The target was the polymerase nucleotidyl transferase domain-containing protein from Verrucomicrobiota, possibly a single domain of it: MHRTHHNRRRPRANRRLPLRLWHPDVPGPLWNGTKRVRSKQISAYCRVVARESQPQRIILFGSYAAGSATPESDVDLIVVMPFQGSPTDQVVKIRGRAEAPFPMDLLVWKPGRMRRQDSFTRSVLREGKVMYEARHA

The starting design was an 82-residue helical minibinder: DEERERKRAALYRFRGFLDRKERRLRRGSSEEERARMAERLAAKLEEEFPEVARRVDYAPGDVFDIIAQARAAVRELLEALQ

Predicted structure:
């Protein structure tokens, strides 16, 4: 028997925290694409990420931030936090602790990445919306 | 073993990302939208998928050419992980 289930599935601890919506060889999450994602759903997801991963900041960018999203648009998020290892591994960790119920692209940035002067960084800082920011004493 | 599954899952997720972006752009997109997507894709490849990035030639081509090359590279990497 192939061990497609060999990693530990997260137990269903809370119906509001979706389980993983897809596995290898499955297209992204099934949603019918007739309506764009509501801002309330995006905010709720960001609160779960904030709780589970304790980032410094979560920034919404792209078409949802610009107000031009369509039902086919991804929700585009940047999670700003320190981490070790590759960004890819960190994204997998964040997604594993907070399953998205909608199509999403998630980037993770180290805090210093935000100070770079390249055009993508400037675009995010100019046009993005801060969805969460950690408090400071 | 667990690391291999994480890498495989990330590559499948990235394939889905490429498919969705291509479908969106092909329904109608401006040169500006395509240029922004190319910049975003280049950043994502370099930061998150260096093995895919090494297989992509960014020289004169549109975002659809970059997507096609990235998709082919993902296919090769997924085959290597089986």
């Amino acid at each position: 028997m192939h061990r497609t289930h060999h990693n530990r599935r997260r137990p269903r601890a809370n119906r509001r925290l979706p389980l993983r919506l897809w596995h290898p060889d499955v297209p992204g999450p099934l949603w019918n694409g007739t309506k764009r994602v509501r801002s309330k759903q995006i905010s709720a997801y960001c609160r779960v990420v904030a709780r589970e991963s304790q980032p410094q900041r979560i920034i919404l960018f792209g078409s949802y931030a610009a107000g031009s999203a369509t039902p086919e648009s991804d929700v585009d998020l940047i999670v700003v936090m320190p981490f070790q290892g590759s960004p890819t591994d960190q994204v997998v960790k964040i997604r594993g602790r907070a399953e998205a119920p909608f199509p999403m692209d998630l980037l993770v940035w180290k805090p210093g990445r935000m100070r770079r002067q390249d055009s993508f960084t400037r675009s995010v800082l100019r046009e993005g919306k801060v969805m969460y920011e950690a408090r400071h004493a | 073993d667990e690391e291999r599954e994480r890498k495989r899952a990330a590559l499948y997720r990235f394939r889905g990302f490429l498919d969705r972006k291509e479908r969106r752009l092909r329904r109608g997109s401006s040169e500006e939208e395509r240029a922004r997507m190319a910049e975003r894709l280049a950043a994502k490849l370099e930061e998150e998928f260096p093995e895919v990035a090494r297989r992509v030639d960014y020289a004169p081509g549109d975002v659809f050419d970059i997507i096609a090359q990235a998709r082919a590279a993902v296919r090769e990497l997924l085959e290597a992980l089986q």

The site spanned a stretch of target strands (D76, M104 to W109), the neighboring helices (including T88 to R95 and S119 to E127) and several loops, among them one carrying E72 and D74. Every structure and binding outcome described here was computed, not measured.

## Design 1: A43H

A43, in binder helix 2, had no assignable contacts, because the starting design lacked a reliable placement on the target. Swapping in A43H was predicted to leave an equally good binder. The placement remained uncertain, and the parent sequence (the best so far) was kept.

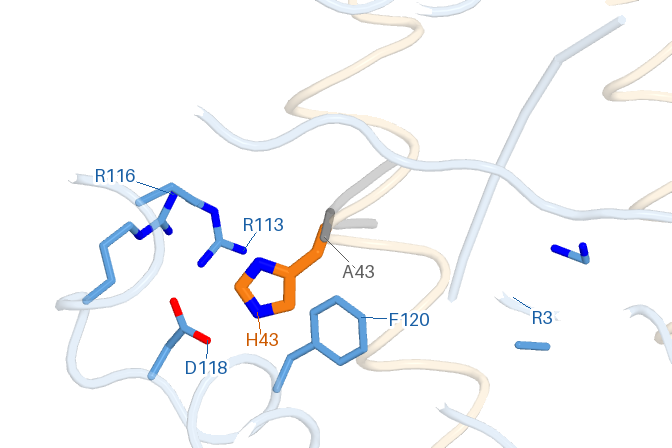
A43H near target R113, D118 and F120, with the old side chain gray, the new one orange and target residues blue. Only one of the repeated predictions is pictured each time, with dashes for its possible hydrogen bonds; the description keeps to bonds found in a majority of the models.

## Design 2: R6Y

R6, in binder helix 1, likewise had no defined partner. Carrying R6Y, the modelled complex appeared about as stable as the parent's. Trading a charge for an aromatic ring did not settle the binding mode, and R6 stayed.

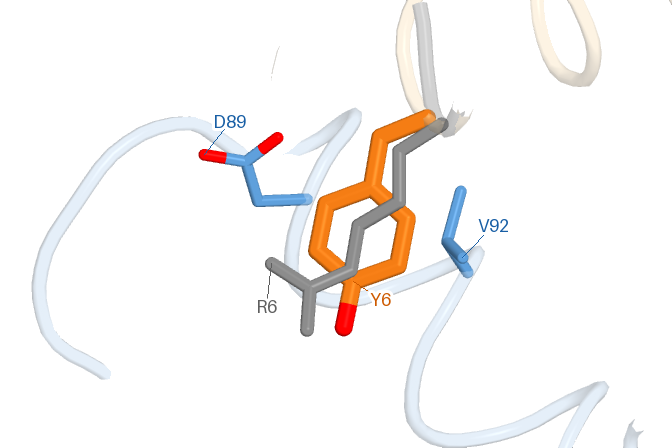
R6Y with target D89 and V92.

## Design 3: R6K

The same arginine was next replaced by lysine, preserving its charge. R6K spared predicted affinity. K6 grazed target D89, apparently too lightly to matter, and was not adopted.

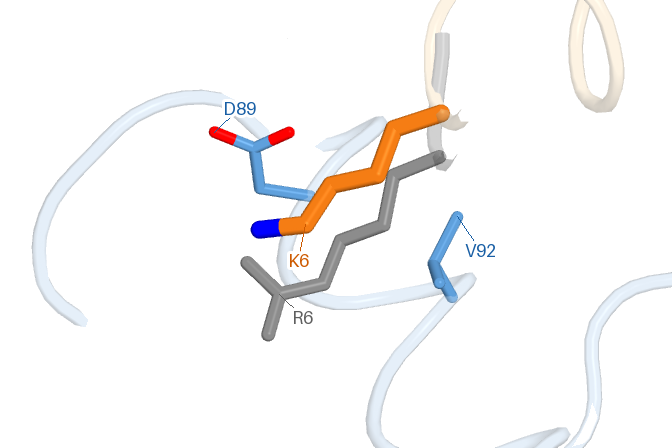
R6K with target D89 and V92.

## Design 4: E47K

E47 lay in binder helix 2, its partners unresolved. Swapping in E47K gave a weaker predicted binder, and it was dropped. With the docking still uncertain, no contact could explain the loss.

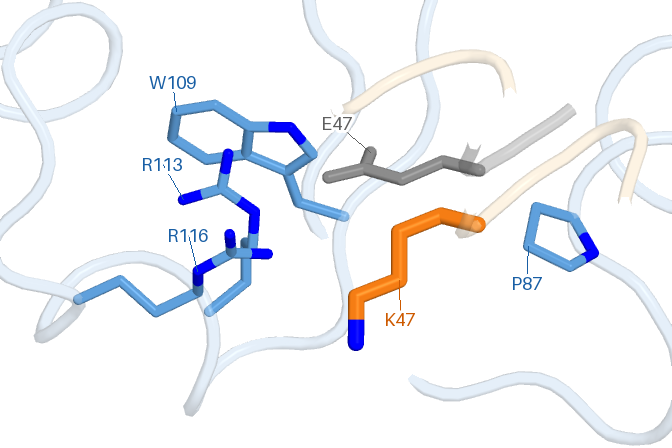
E47K with target W109, R113 and R116.

## Design 5: K21N

K21, in binder helix 1, also had no established contacts. With K21N, the computed complex seemed as stable as before. The neutral N21 only brushed target D74, and the parent kept its lysine.

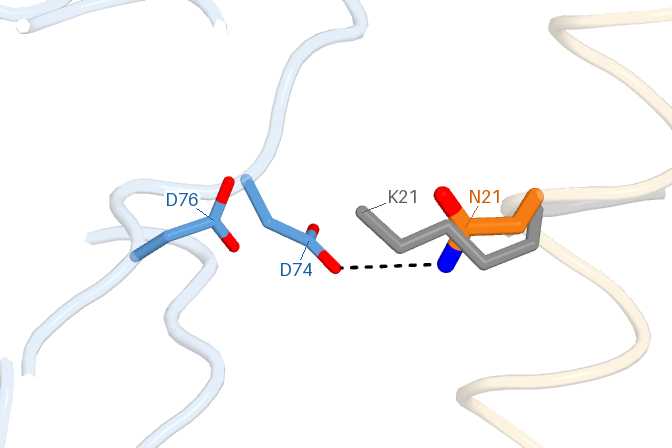
K21N with target D74 and D76.

## Design 6: E5R/R40E

Two charges were reversed, at E5 in binder helix 1 and R40 in helix 2, neither of which had a defined partner. E5R/R40E compromised predicted affinity and was discarded. No reliable complex emerged, and the loss could not be assigned to either substitution.

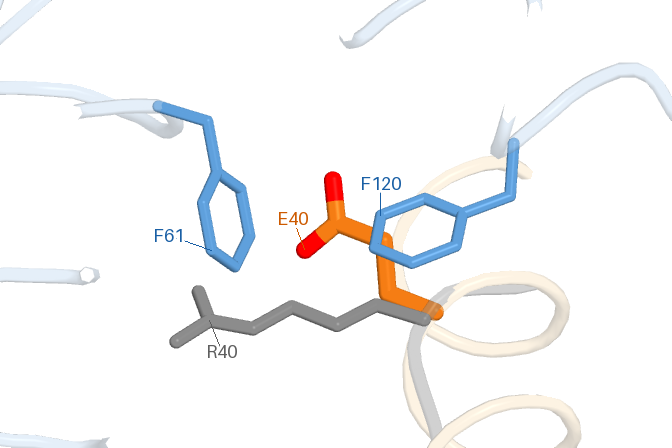
R40E with target F61 and F120, the old binder laid onto the new pose.

## Design 7: R40H

R40, still without assignable contacts, was now changed alone. Swapping in R40H produced a stronger predicted binder, which became the parent sequence. H40 packed against target F61 and F120 and hydrogen-bonded to D105. A compact imidazole can lie against aromatic rings while offering a polar nitrogen, and it probably fitted this mixed surface better than a long, flexible arginine.

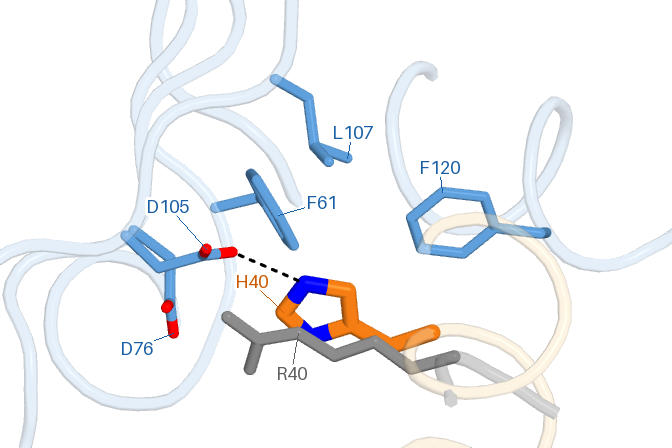
R40H with target F61, D105 and F120.

## Design 8: A9I/E76A

Neither A9, in binder helix 1, nor E76, in helix 4, touched the target consistently. Carrying A9I/E76A, the modelled complex appeared more stable, and both substitutions entered the parent sequence. The new residues made no lasting contact either, so the interface did not explain the gain, and neither could be credited alone.

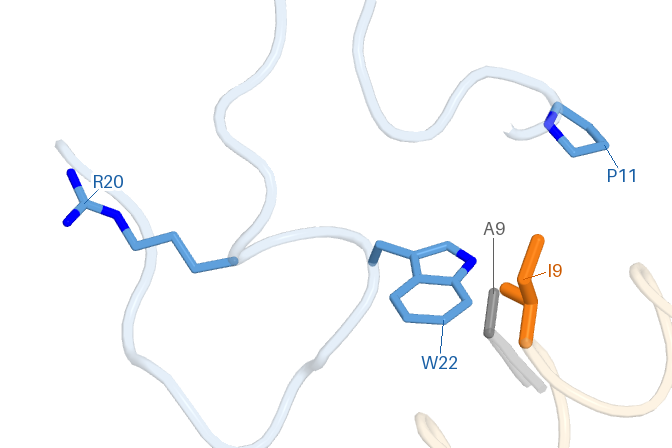
A9I with target P11, R20 and W22.

## Design 9: A10T

A10, in binder helix 1, lay at the very edge of contact with target T88. A10T severely compromised predicted affinity and was rejected. T10 did pack against T88, but its branched, polar side chain may have crowded the spot or strained the helix, which threonine favors much less than alanine does.

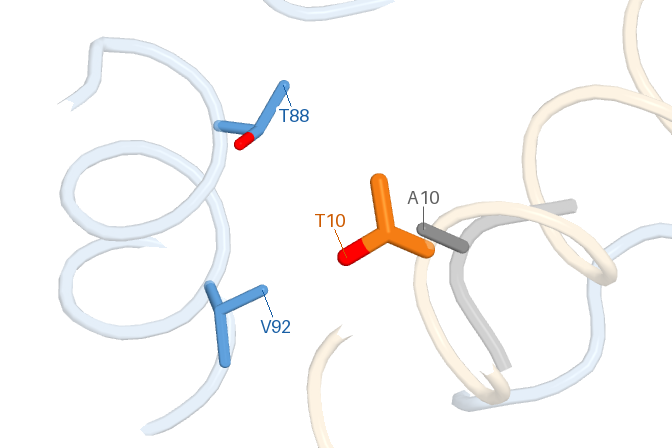
A10T with target T88 and V92.

## Design 10: A10I

The same alanine beside target T88 was changed to isoleucine. Swapping in A10I left a weaker predicted binder, so A10 remained. I10 packed against T88 and binder I9 reached target L19, but binder R20 lost its packing on target D74. Both β-branched residues had thus done worse than alanine. The bulkier isoleucine cost less than threonine, suggesting that polarity or helix preference mattered as well as size.

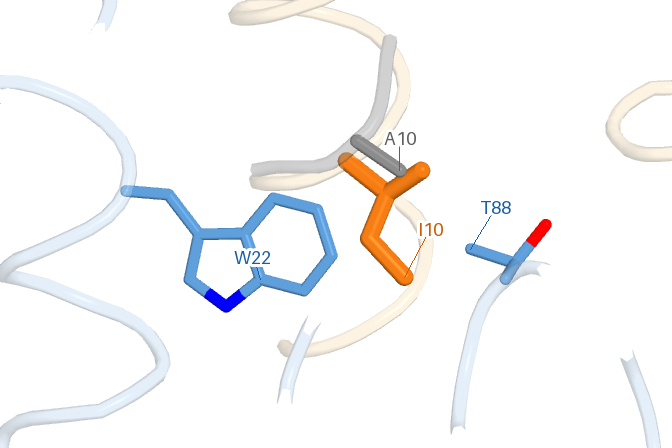
A10I with target W22 and T88.

## Design 11: H40N

Binder H40 rested on target F61 and F120 and hydrogen-bonded to D105. With H40N, the computed complex appeared far less stable, and histidine was retained. The binder no longer docked reliably. Asparagine can form hydrogen bonds but is shorter and has no ring, so it probably could not span the same partners.

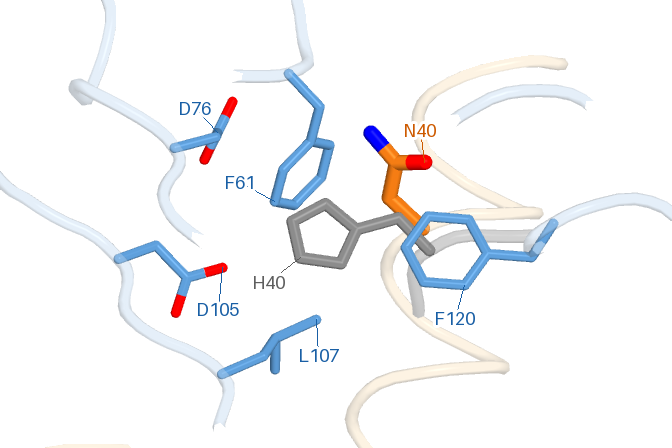
H40N with target F61, D105 and F120.

## Design 12: R13Y

R13, in binder helix 1, packed against target P24. R13Y boosted predicted affinity and joined the parent sequence. Y13 kept P24 and added V92 and R95. Nearby, binder R6 came to rest on target D89, I9 on V92 and E48 on T88, although E48 lost a backbone hydrogen bond to T88. A neutral ring plausibly covered the proline and valine better, while removing a positive charge near target R95.

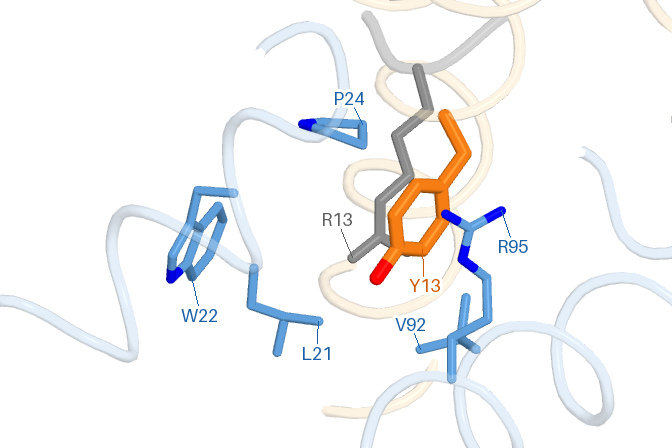
R13Y with target P24, V92 and R95.

## Design 13: F17V

F17, one turn further along binder helix 1, packed against target D105. Swapping in F17V gave a much stronger predicted binder and a new parent sequence. V17 still touched D105, while binder R20 gained packing on target P103, and binder K21 both packed against D105 and formed a salt bridge with it. The phenyl ring had probably been an obstruction, and the smaller valine let its charged neighbors approach the target.

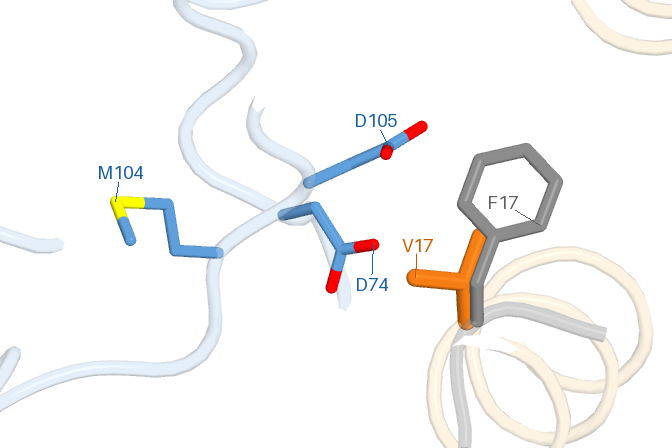
F17V with target D74, M104 and D105.

## Design 14: A43F

Binder A43 by now packed against target F120. Carrying A43F, the modelled complex appeared as stable as the parent's, and alanine stayed. F43 kept F120 and also reached D118. The position evidently had room for a ring, but added contact with a carboxylate presumably offered little.

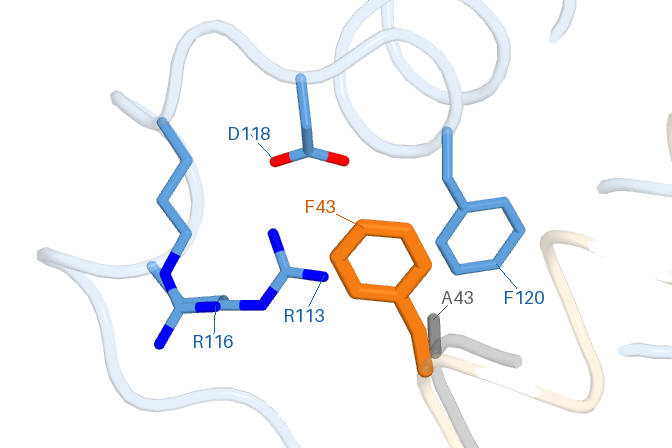
A43F with target D118 and F120.

## Design 15: R20K

R20, in binder helix 1, packed against target D74 and P103, formed a salt bridge with D74 and hydrogen-bonded to the M104 backbone. R20K sharply compromised predicted affinity and was rejected. Although the charge was conserved, the binder lost its well-defined placement. Arginine's flat guanidinium can donate hydrogen bonds to separate partners at once, a geometry that lysine probably could not reproduce.

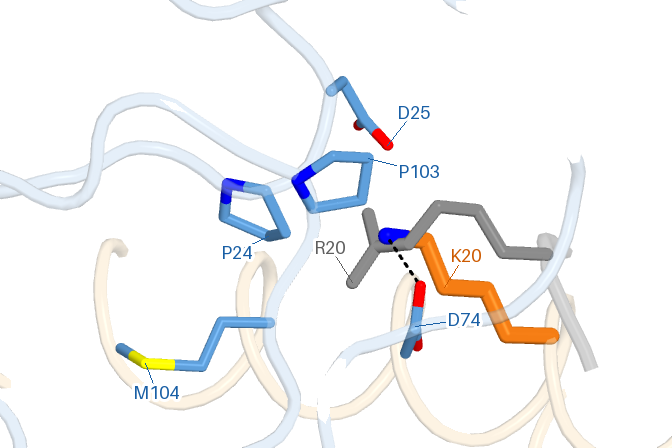
R20K with target D74, P103 and M104.

## Design 16: H40N/E48G

In binder helix 2, H40 engaged target F61, F120 and D105, while E48 packed against T88. Swapping in H40N/E48G left a far weaker predicted binder, and neither substitution was kept. N40 retained only F120, and G48 scarcely reached T88. Binder K44 gained packing on target L107, but binder R24 lost its hydrogen bond to T70. H40N alone had been very costly in an earlier parent and could plausibly account for this loss; the share of E48G was unknown.

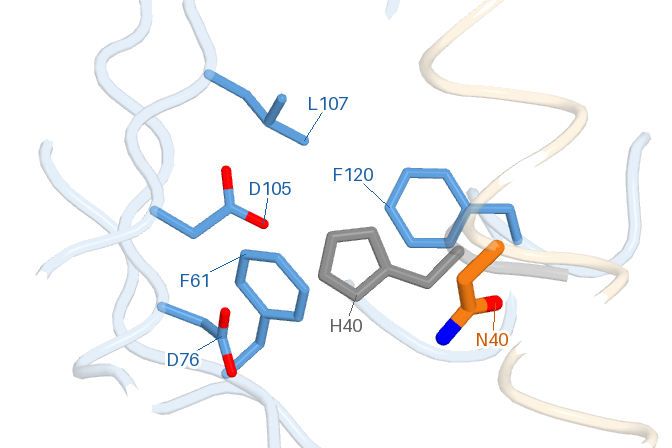
H40N with target F61, D105 and F120.

## Design 17: E2K

E2, at the start of binder helix 1, made no persistent contact with the target. E2K spared predicted affinity and was not adopted. K2 found no regular partner either, which probably explained why reversing the charge mattered so little.

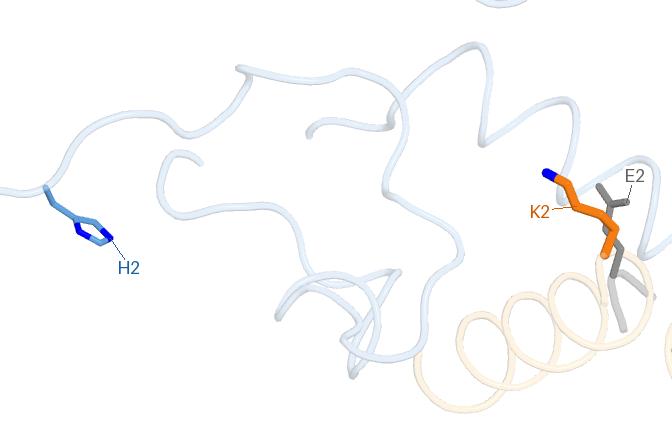
E2K with target H2.

## The resulting binder

The best sequence was design 13, carrying A9I/R13Y/F17V/R40H/E76A: DEERERKRIALYYFRGVLDRKERRLRRGSSEEERARMAEHLAAKLEEEFPEVARRVDYAPGDVFDIIAQARAAVRALLEALQ

It was predicted to bind far better than the starting design, through a confidently modelled interface built mainly from helices 1 and 2.

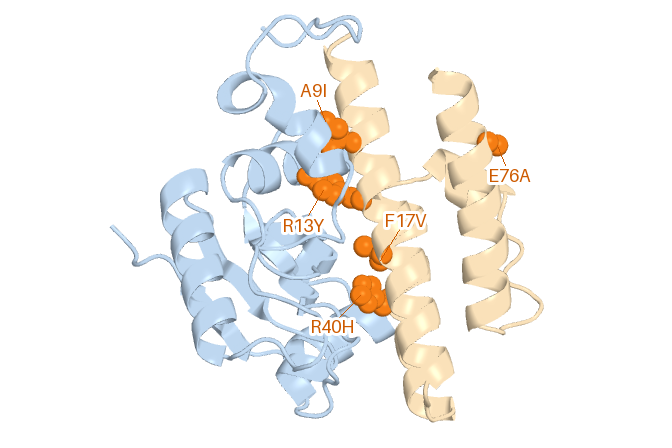
The whole final complex, with the target pale blue, the binder pale orange and the side chains that differ from the start as orange spheres.

## What the target favored

The predictions favored two anchors on the binder: histidine at 40, joining target F61 and F120 to D105, and arginine at 20, linking target D74 to the M104 backbone. They also favored a compact valine at 17 over phenylalanine, alanine at 10 beside target T88, and tyrosine at 13, which lay against target R95 in the final model.

Complementary charges surrounded these positions, though most were not tested individually. Binder K21 paired with target D74, D76 and D105, K44 with D105, R23 and R27 with E72, and R6 with D89. Binder E47 paired with target R113 and R116, which in hindsight may explain the cost of E47K. Positions 2 and 43 tolerated the changes tried, whereas the neutral results at 6 and 21 predated a settled interface and said little about it.

The predictions argued against threonine or isoleucine at 10, a bulky ring at 17, lysine at 20 or 47, and asparagine at 40. On this surface they favored side chains whose shape and hydrogen-bonding geometry fitted their partners, and neither extra contact nor a conserved charge was enough by itself.